# Designing a minibinder against a VapC family toxin

The target is a type II toxin-antitoxin system VapC family toxin from Pyrococcus kukulkanii.

Target sequence: MYDVNVFIYWLTSHPEFGKKAKMWIKRMERGGEYITSSLTLYEVAVIISGLVNKSLRDREFLEKTLTPLLEIQNLRIEPLLKQDFVNALSIAKKYKLDLEDSLHLSRGN

Starting binder sequence: MREMRRLVKRLKELRKKAKLSKEFREMVEMALENAEKFIRSGGSSPSERSGILFALEAMIENSSEILKEQQ

Predicted complex (target, then binder):
């Protein structure tokens, strides 16, 4: 499962990590099967909105931010299910993680 | 591709006019480099195109705000 930061560094053209992130995106488009969570879409929107000072109510911003992710070839975006939250609550208690990290770990297992 | 060229020109203009921090200027330069390489190669990847367009637009919006605050 791919880290949210790869998508952030790619979309923001990060000066230190942007080139590496772009290489990861190109690897995905060359072939193979890659998986991320639909939670990643939400997290990218939230983080980018803070970086560029845009509201999550700005529909044009949301479309522009999410479209690149939705168009990545060979990237499967898995749905977030009720059971994932049930598992995440257990993980959050056991490992003292916040909800976002617990959801990612519950999907990775 | 025509939209991407328009955004490249616009960002280059803002880069000249606004006093950008070193870190932000590096982001602007990377966004421009990615866009120009994509144009030269005649790139066809939809995700790469959309990502480049997003980065260009984000840099333009932030650069424009910086310029307004400097005037």
């Amino acid at each position: 499962m791919y880290d949210v930061n790869v998508f952030i560094y790619w979309l923001t053209s990060h000066p230190e990590f942007g080139k590496k992130a772009k290489m990861w995106i190109k690897r995905m488009e060359r072939g193979g099967e890659y998986i991320t969570s639909s939670l990643t879409l939400y997290e990218v929107a939230v983080i980018i909105s803070g970086l560029v000072n845009k509201s999550l109510r700005d529909r044009e911003f949301l479309e522009k931010t999410l479209t690149p992710l939705l168009e990545i070839q060979n990237l499967r975006i898995e749905p977030l299910l009720k059971q994932d939250f049930v598992n995440a609550l257990s993980i959050a208690k056991k490992y003292k993680l916040d909800l976002e990290d617990s959801l990612h770990l519950s999907r990775g297992n | 591709m025509r939209e991407m060229r328009r955004l490249v020109k616009r960002l280059k203009e803002l880069r000249k006019k606004a006093k950008l921090s070193k870190e932000f200027r590096e982001m602007v330069e990377m966004a421009l480099e990615n866009a120009e390489k994509f144009i030269r190669s005649g790139g066809s990847s939809p995700s790469e195109r959309s990502g480049i367009l997003f980065a260009l637009e984000a840099m333009i919006e932030n650069s424009s705000e910086i310029l307004k605050e400097q005037q």

All structures and binding effects here are predictions from computer-modelled interfaces, not measurements.

## Binder helices 2 and 3

Problem: Does F54V/A55W/E61T, in helix 3, help or hurt the starting design?

Solution: It is predicted to hurt, so the start remains the incumbent, the best design so far. Neither design settles into a reliable pose on the target, leaving no contacts to explain the loss.

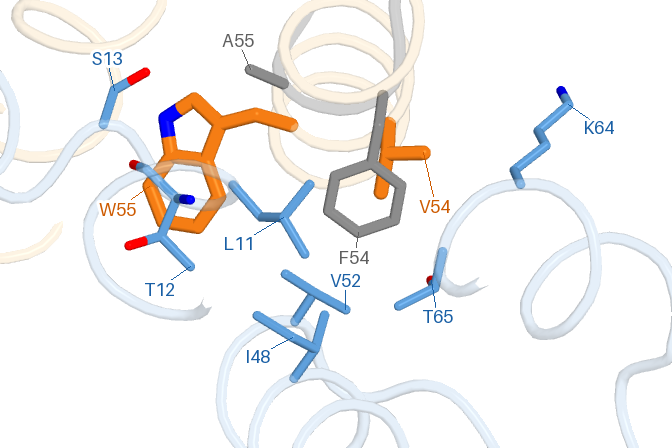
F54V and A55W near target Leu11, Ile48 and Val52, with old side chains gray, new ones orange and target residues blue. These views use one predicted model apiece and draw its polar contacts as dashes; some don't hold up in repeat predictions, and the text doesn't count them.

Problem: What does M27Y, in helix 2, do to the interaction?

Solution: Nothing notable; the predicted interaction holds. The binder's placement is uncertain with either side chain, and the incumbent stays.

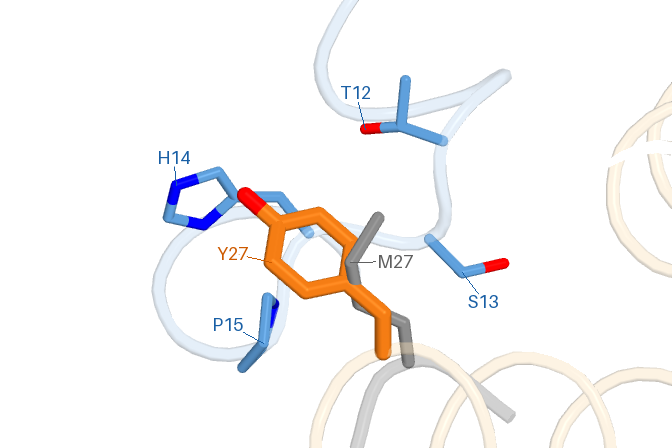
M27Y beside target Thr12, Ser13, His14 and Pro15.

Problem: Does A55P strengthen the binder's hold on the target?

Solution: No, predicted binding gets weaker. Proline lacks a backbone hydrogen-bond donor and may disturb helix 3, though no dependable pose supports that guess.

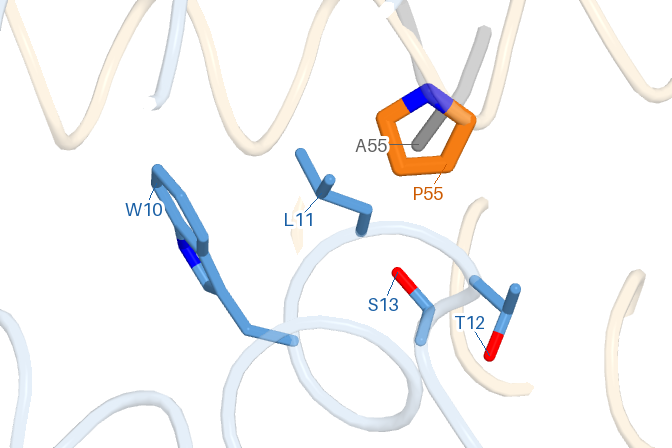
A55P with target Trp10, Leu11, Thr12 and Ser13.

Problem: Does P46V, early in helix 3, help or hurt?

Solution: It hurts in the model. Valine is a mediocre helix former, but with the pose unresolved the cause is unknown.

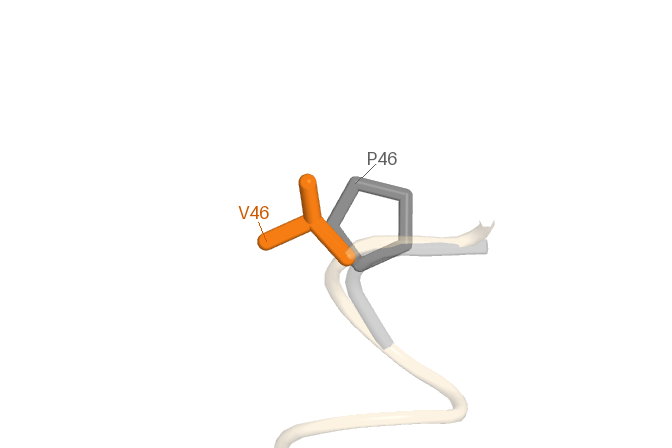
P46V, with the old binder laid onto the new pose and no target residue near enough to draw.

Problem: What does M27F/A31T/N34E, along helix 2, do to the interaction?

Solution: It loosens the modelled interaction. The binder still has no settled position, and no single swap can be blamed.

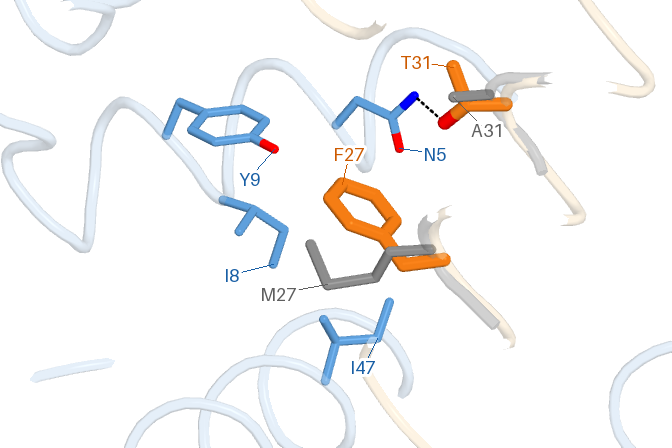
M27F and A31T near target Asn5, Ile8, Tyr9 and Ile47, with the old binder laid onto the new pose.

## The start and middle of helix 3

Problem: Does P46A strengthen binding?

Solution: No, binding is expected to weaken, again without a trustworthy pose. Alanine forms helices readily, so poor helix formation cannot explain both this loss and valine's.

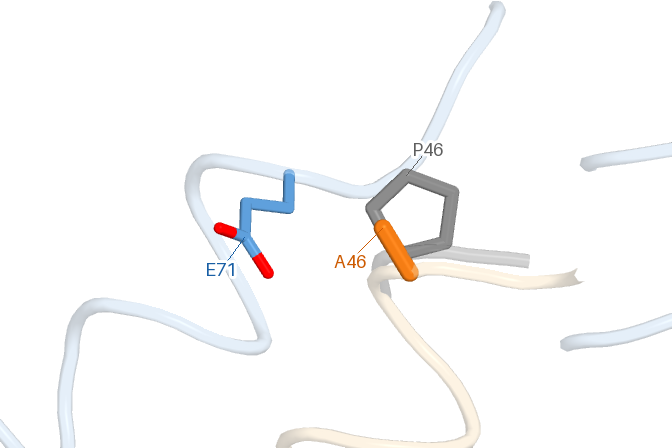
P46A beside target Glu71.

Problem: Does S47V help or hurt?

Solution: The prediction is that it hurts. A branched, nonpolar group replaces a small polar one, but its contacts remain uncertain.

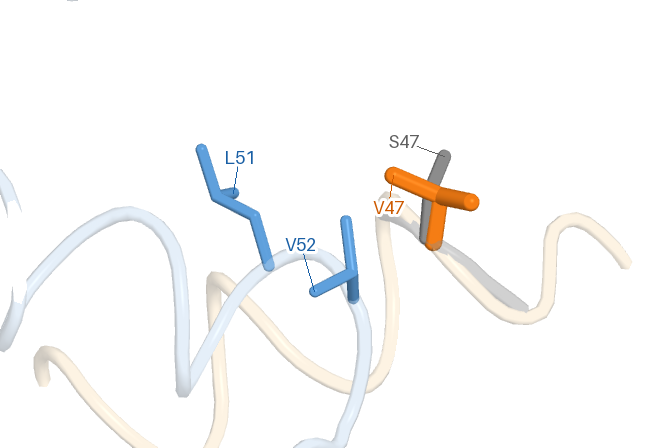
S47V near target Leu51 and Val52, with the old binder laid onto the new pose.

Problem: What does S47Y do to the interaction?

Solution: It loosens the predicted interaction. Both larger replacements for binder Ser47 lose, hinting at limited room, although neither gives a reliable pose.

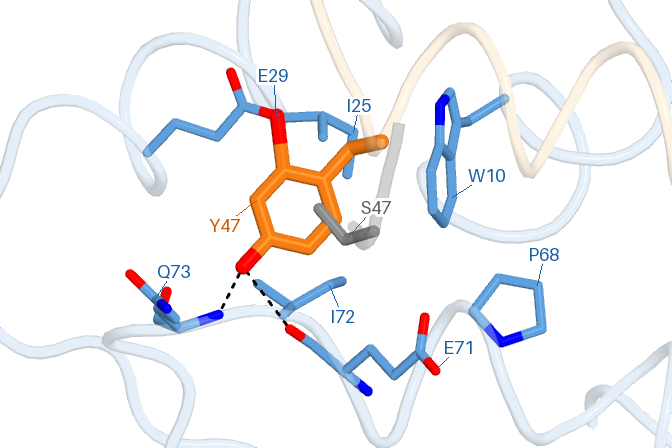
S47Y among target Trp10, Glu29, Glu71 and Ile72.

Problem: Does F54Y strengthen the binder's hold?

Solution: No, computed binding gets weaker. The added hydroxyl would be costly if buried without a partner, but the pose is too uncertain to tell.

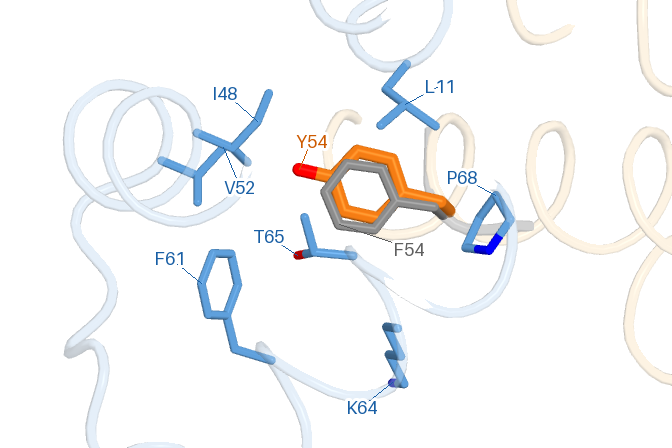
F54Y among target Leu11, Ile48, Phe61 and Lys64.

Problem: Does G51A help or hurt?

Solution: It is predicted to help, and this design becomes the incumbent. The binder now adopts a well-defined pose, with its Ala51 against target Trp10. The new methyl probably supplies nonpolar contact while steadying helix 3, which flexible glycine does poorly.

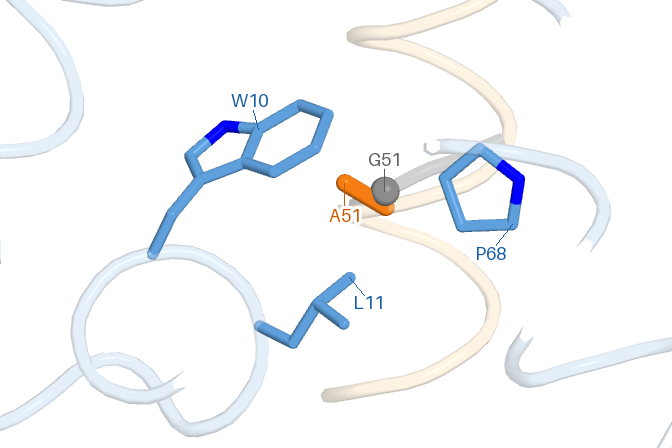
G51A with target Trp10, Leu11 and Pro68.

## Around the target's lysines and Trp10

Problem: What does E26F/K37E/A58R do to the interaction?

Solution: It loosens the modelled interaction, so the incumbent stays. Binder Phe26 rests on target Pro15, as glutamate did. Positions 37 and 58 previously had no steady partners. Now Glu37 forms a salt bridge with target Lys22, while Arg58 meets target Val52 but brings positive charge near target Lys54. Binder Met27 and Ser47 also lose target Thr12 and Trp10, respectively. Repulsion and lost packing may outweigh the new bridge.

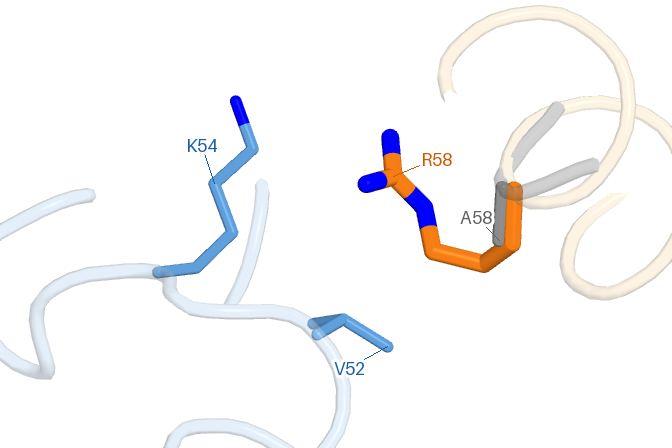
A58R beside target Val52 and Lys54.

Problem: Does E26P/S47F/A51Q strengthen binding?

Solution: No, predicted binding gets far weaker, and the pose becomes uncertain. In the incumbent, binder Glu26 touches target Pro15, while Ser47 and Ala51 both lie against target Trp10. Crowding that tryptophan could be responsible, as could a proline in helix 2.

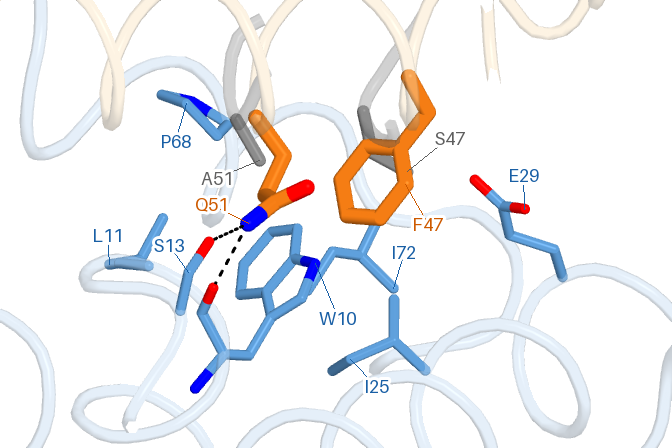
S47F and A51Q around target Trp10, Pro68 and Ile72.

Problem: Does I60V, in helix 3, help or hurt?

Solution: Neither, by prediction, and the incumbent stays. Neither side chain keeps a steady contact with the target, which probably explains why removing a carbon matters little.

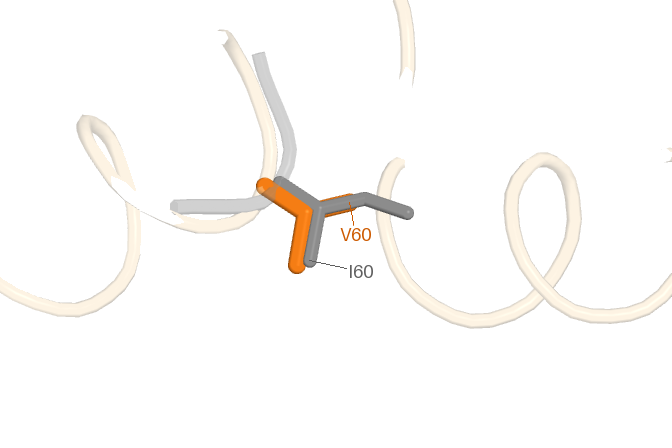
I60V, with no target residue close enough to draw.

## The patches around target Glu71 and Pro15

Problem: What does S50H do to the interaction?

Solution: It loosens the computed interaction and is dropped. Binder Ser50 sits against target Pro68 and hydrogen-bonds to target Glu71. With histidine the pose is no longer dependable, so the contacts cannot show why it loses in this background.

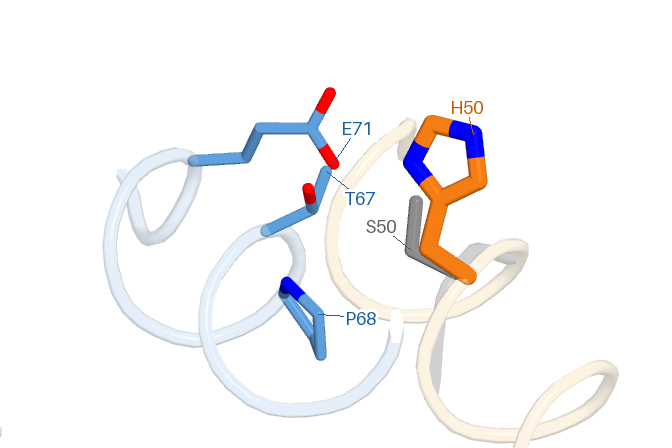
S50H beside target Thr67, Pro68 and Glu71.

Problem: Does S47A strengthen the binder's hold?

Solution: Yes, it strengthens predicted binding, giving a new incumbent. Binder Ala47 keeps serine's packing against target Trp10, Glu71 and Ile72 but gives up a hydrogen bond to target Glu29. Since valine, tyrosine and phenylalanine all appear in losing designs, this site seems to favor a small, helix-friendly side chain.

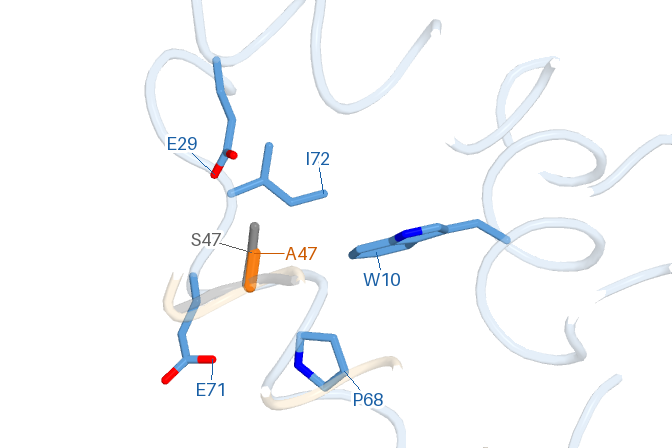
S47A among target Trp10, Glu29, Glu71 and Ile72.

Problem: Does M27Y/E29N/S50H help or hurt?

Solution: It helps greatly in the model, and all three swaps enter the incumbent. Binder Tyr27 keeps methionine's contacts with target Thr12 and Pro15 and adds His14. Binder His50 preserves the hydrogen bond to target Glu71 and packs across Thr67, Pro68 and Glu71. Binder position 29 has no steady partner before or after.

Elsewhere, binder Met30 gains target Pro15, binder Lys37 approaches the like-charged target Lys19, and binder Pro46 and Phe54 lose target Glu71 and Leu11, respectively. The rings plausibly cover more surface, yet M27Y alone was neutral and S50H alone lost on earlier backgrounds. The gain may depend on the combination or on the alanines now present.

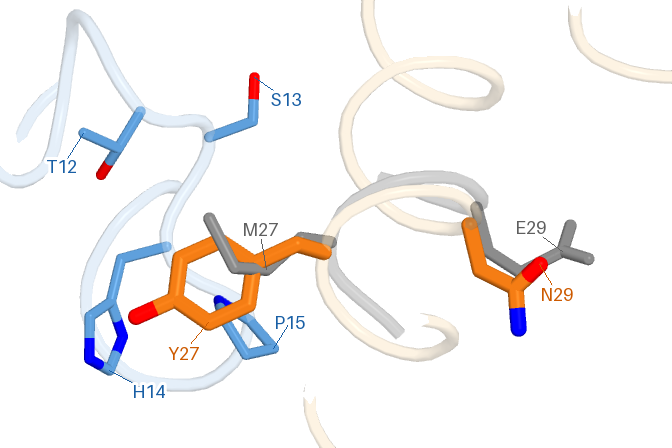
M27Y and E29N, with target Thr12, Ser13, His14 and Pro15.

## The face from target Ser13 to Lys22, and its neighbors

Problem: What does K37E/P46K/A58I do to the interaction?

Solution: It tightens the predicted interaction, and this design becomes the incumbent. Binder position 37 trades repulsion from target Lys19 for a salt bridge with target Lys22. Binder Lys46 and Ile58 lie against target Glu71 and Val52, respectively, which proline and alanine only grazed. Binder Asn34 gains a hydrogen bond to Lys22 and Phe54 regains target Leu11, while binder Glu48 loses its bridge to Lys22.

K37E also appeared in a losing design, so it is no guarantee. Unlike the arginine in that design, isoleucine reaches Val52 without bringing positive charge toward target Lys54, a plausible advantage.

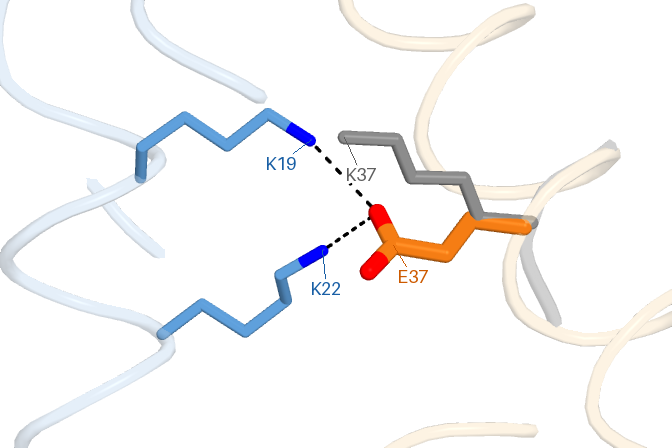
K37E beside target Lys19 and Lys22.

Problem: Does M30Q/A51G/E57L strengthen binding?

Solution: No, modelled binding gets far weaker, and the incumbent stays. Binder Gln30 keeps methionine's contacts with target Ser13, Pro15 and Lys19. Gly51 only brushes target Trp10 and Pro68, where alanine packed, and Leu57 touches target Lys64 without glutamate's salt bridge. Binder Ala47 and Glu48 lose Trp10, and Glu48 also leaves target Lys22, while binder Asn34 gains a hydrogen bond to Ser13. The earlier G51A result makes glycine a likely contributor, though the lost bridge may matter too.

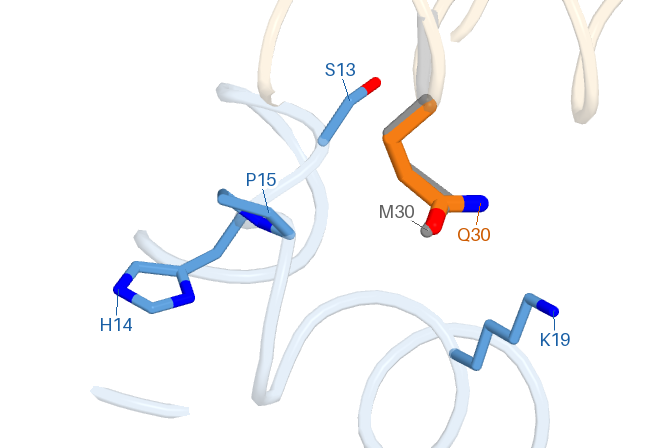
M30Q with target Ser13, His14, Pro15 and Lys19.

Problem: Does E33Q/N34L/A55Q help or hurt?

Solution: It is predicted to hurt badly, so the swaps are dropped. Binder Gln33 hardly reaches target Lys19, glutamate's salt-bridge partner. Leu34 rests on target Ser13 in place of asparagine's hydrogen bond to target Lys22. Where Ala55 skimmed target Leu11 and Ser13, Gln55 packs against both and hydrogen-bonds to Ser13 and the target's Trp10 backbone. Binder Glu48 regains its bridge to Lys22. These gains apparently cannot repay the polar contacts lost from helix 2, though no swap is isolated.

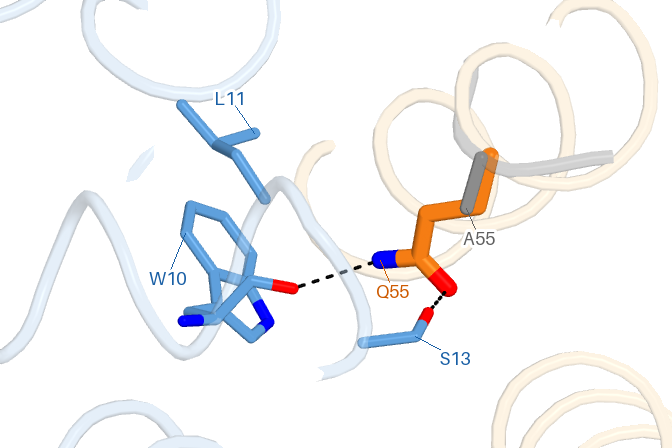
A55Q with target Trp10, Leu11 and Ser13.

## What the target wants from a binder

The best design carries M27Y/E29N/K37E/P46K/S47A/S50H/G51A/A58I. It has a well-defined modelled interface and is predicted to bind far better than the start.

Final binder sequence: MREMRRLVKRLKELRKKAKLSKEFREYVNMALENAEEFIRSGGSSKAERHAILFALEIMIENSSEILKEQQ

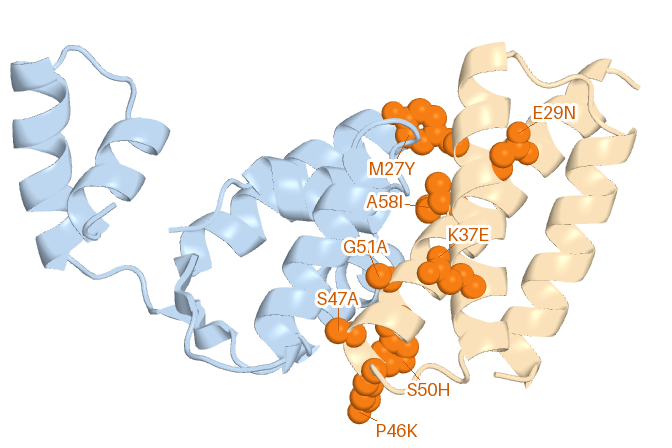
The final complex, with the target pale blue, the binder pale orange and side chains that differ from the start as orange spheres.

The predictions favor small side chains against target Trp10. Alanines at binder positions 47 and 51 have the clearest support, each improving the design as a single swap. Nearby, binder Phe54 lies among target Leu11, Ile48, Phe61, Lys64 and Thr65, and binder Glu48 hydrogen-bonds to Trp10.

Larger side chains are favored around this center, though only as parts of combinations: binder Tyr27 over target Thr12, His14 and Pro15, His50 and Lys46 at target Glu71, and nonpolar Ile58 on target Val52.

The target's lysines appear to want acidic partners. Binder Glu33, Glu37, Glu57 and Glu61 pair with target Lys19, Lys22, Lys64 and Lys54, respectively, and binder Asn34 adds a hydrogen bond to Lys22.

The predictions disfavor bulk at binder position 47, glycine at 51, tyrosine at 54 and proline at 55. Less directly, they argue against removing those glutamates or placing positive charge beside the target's lysines.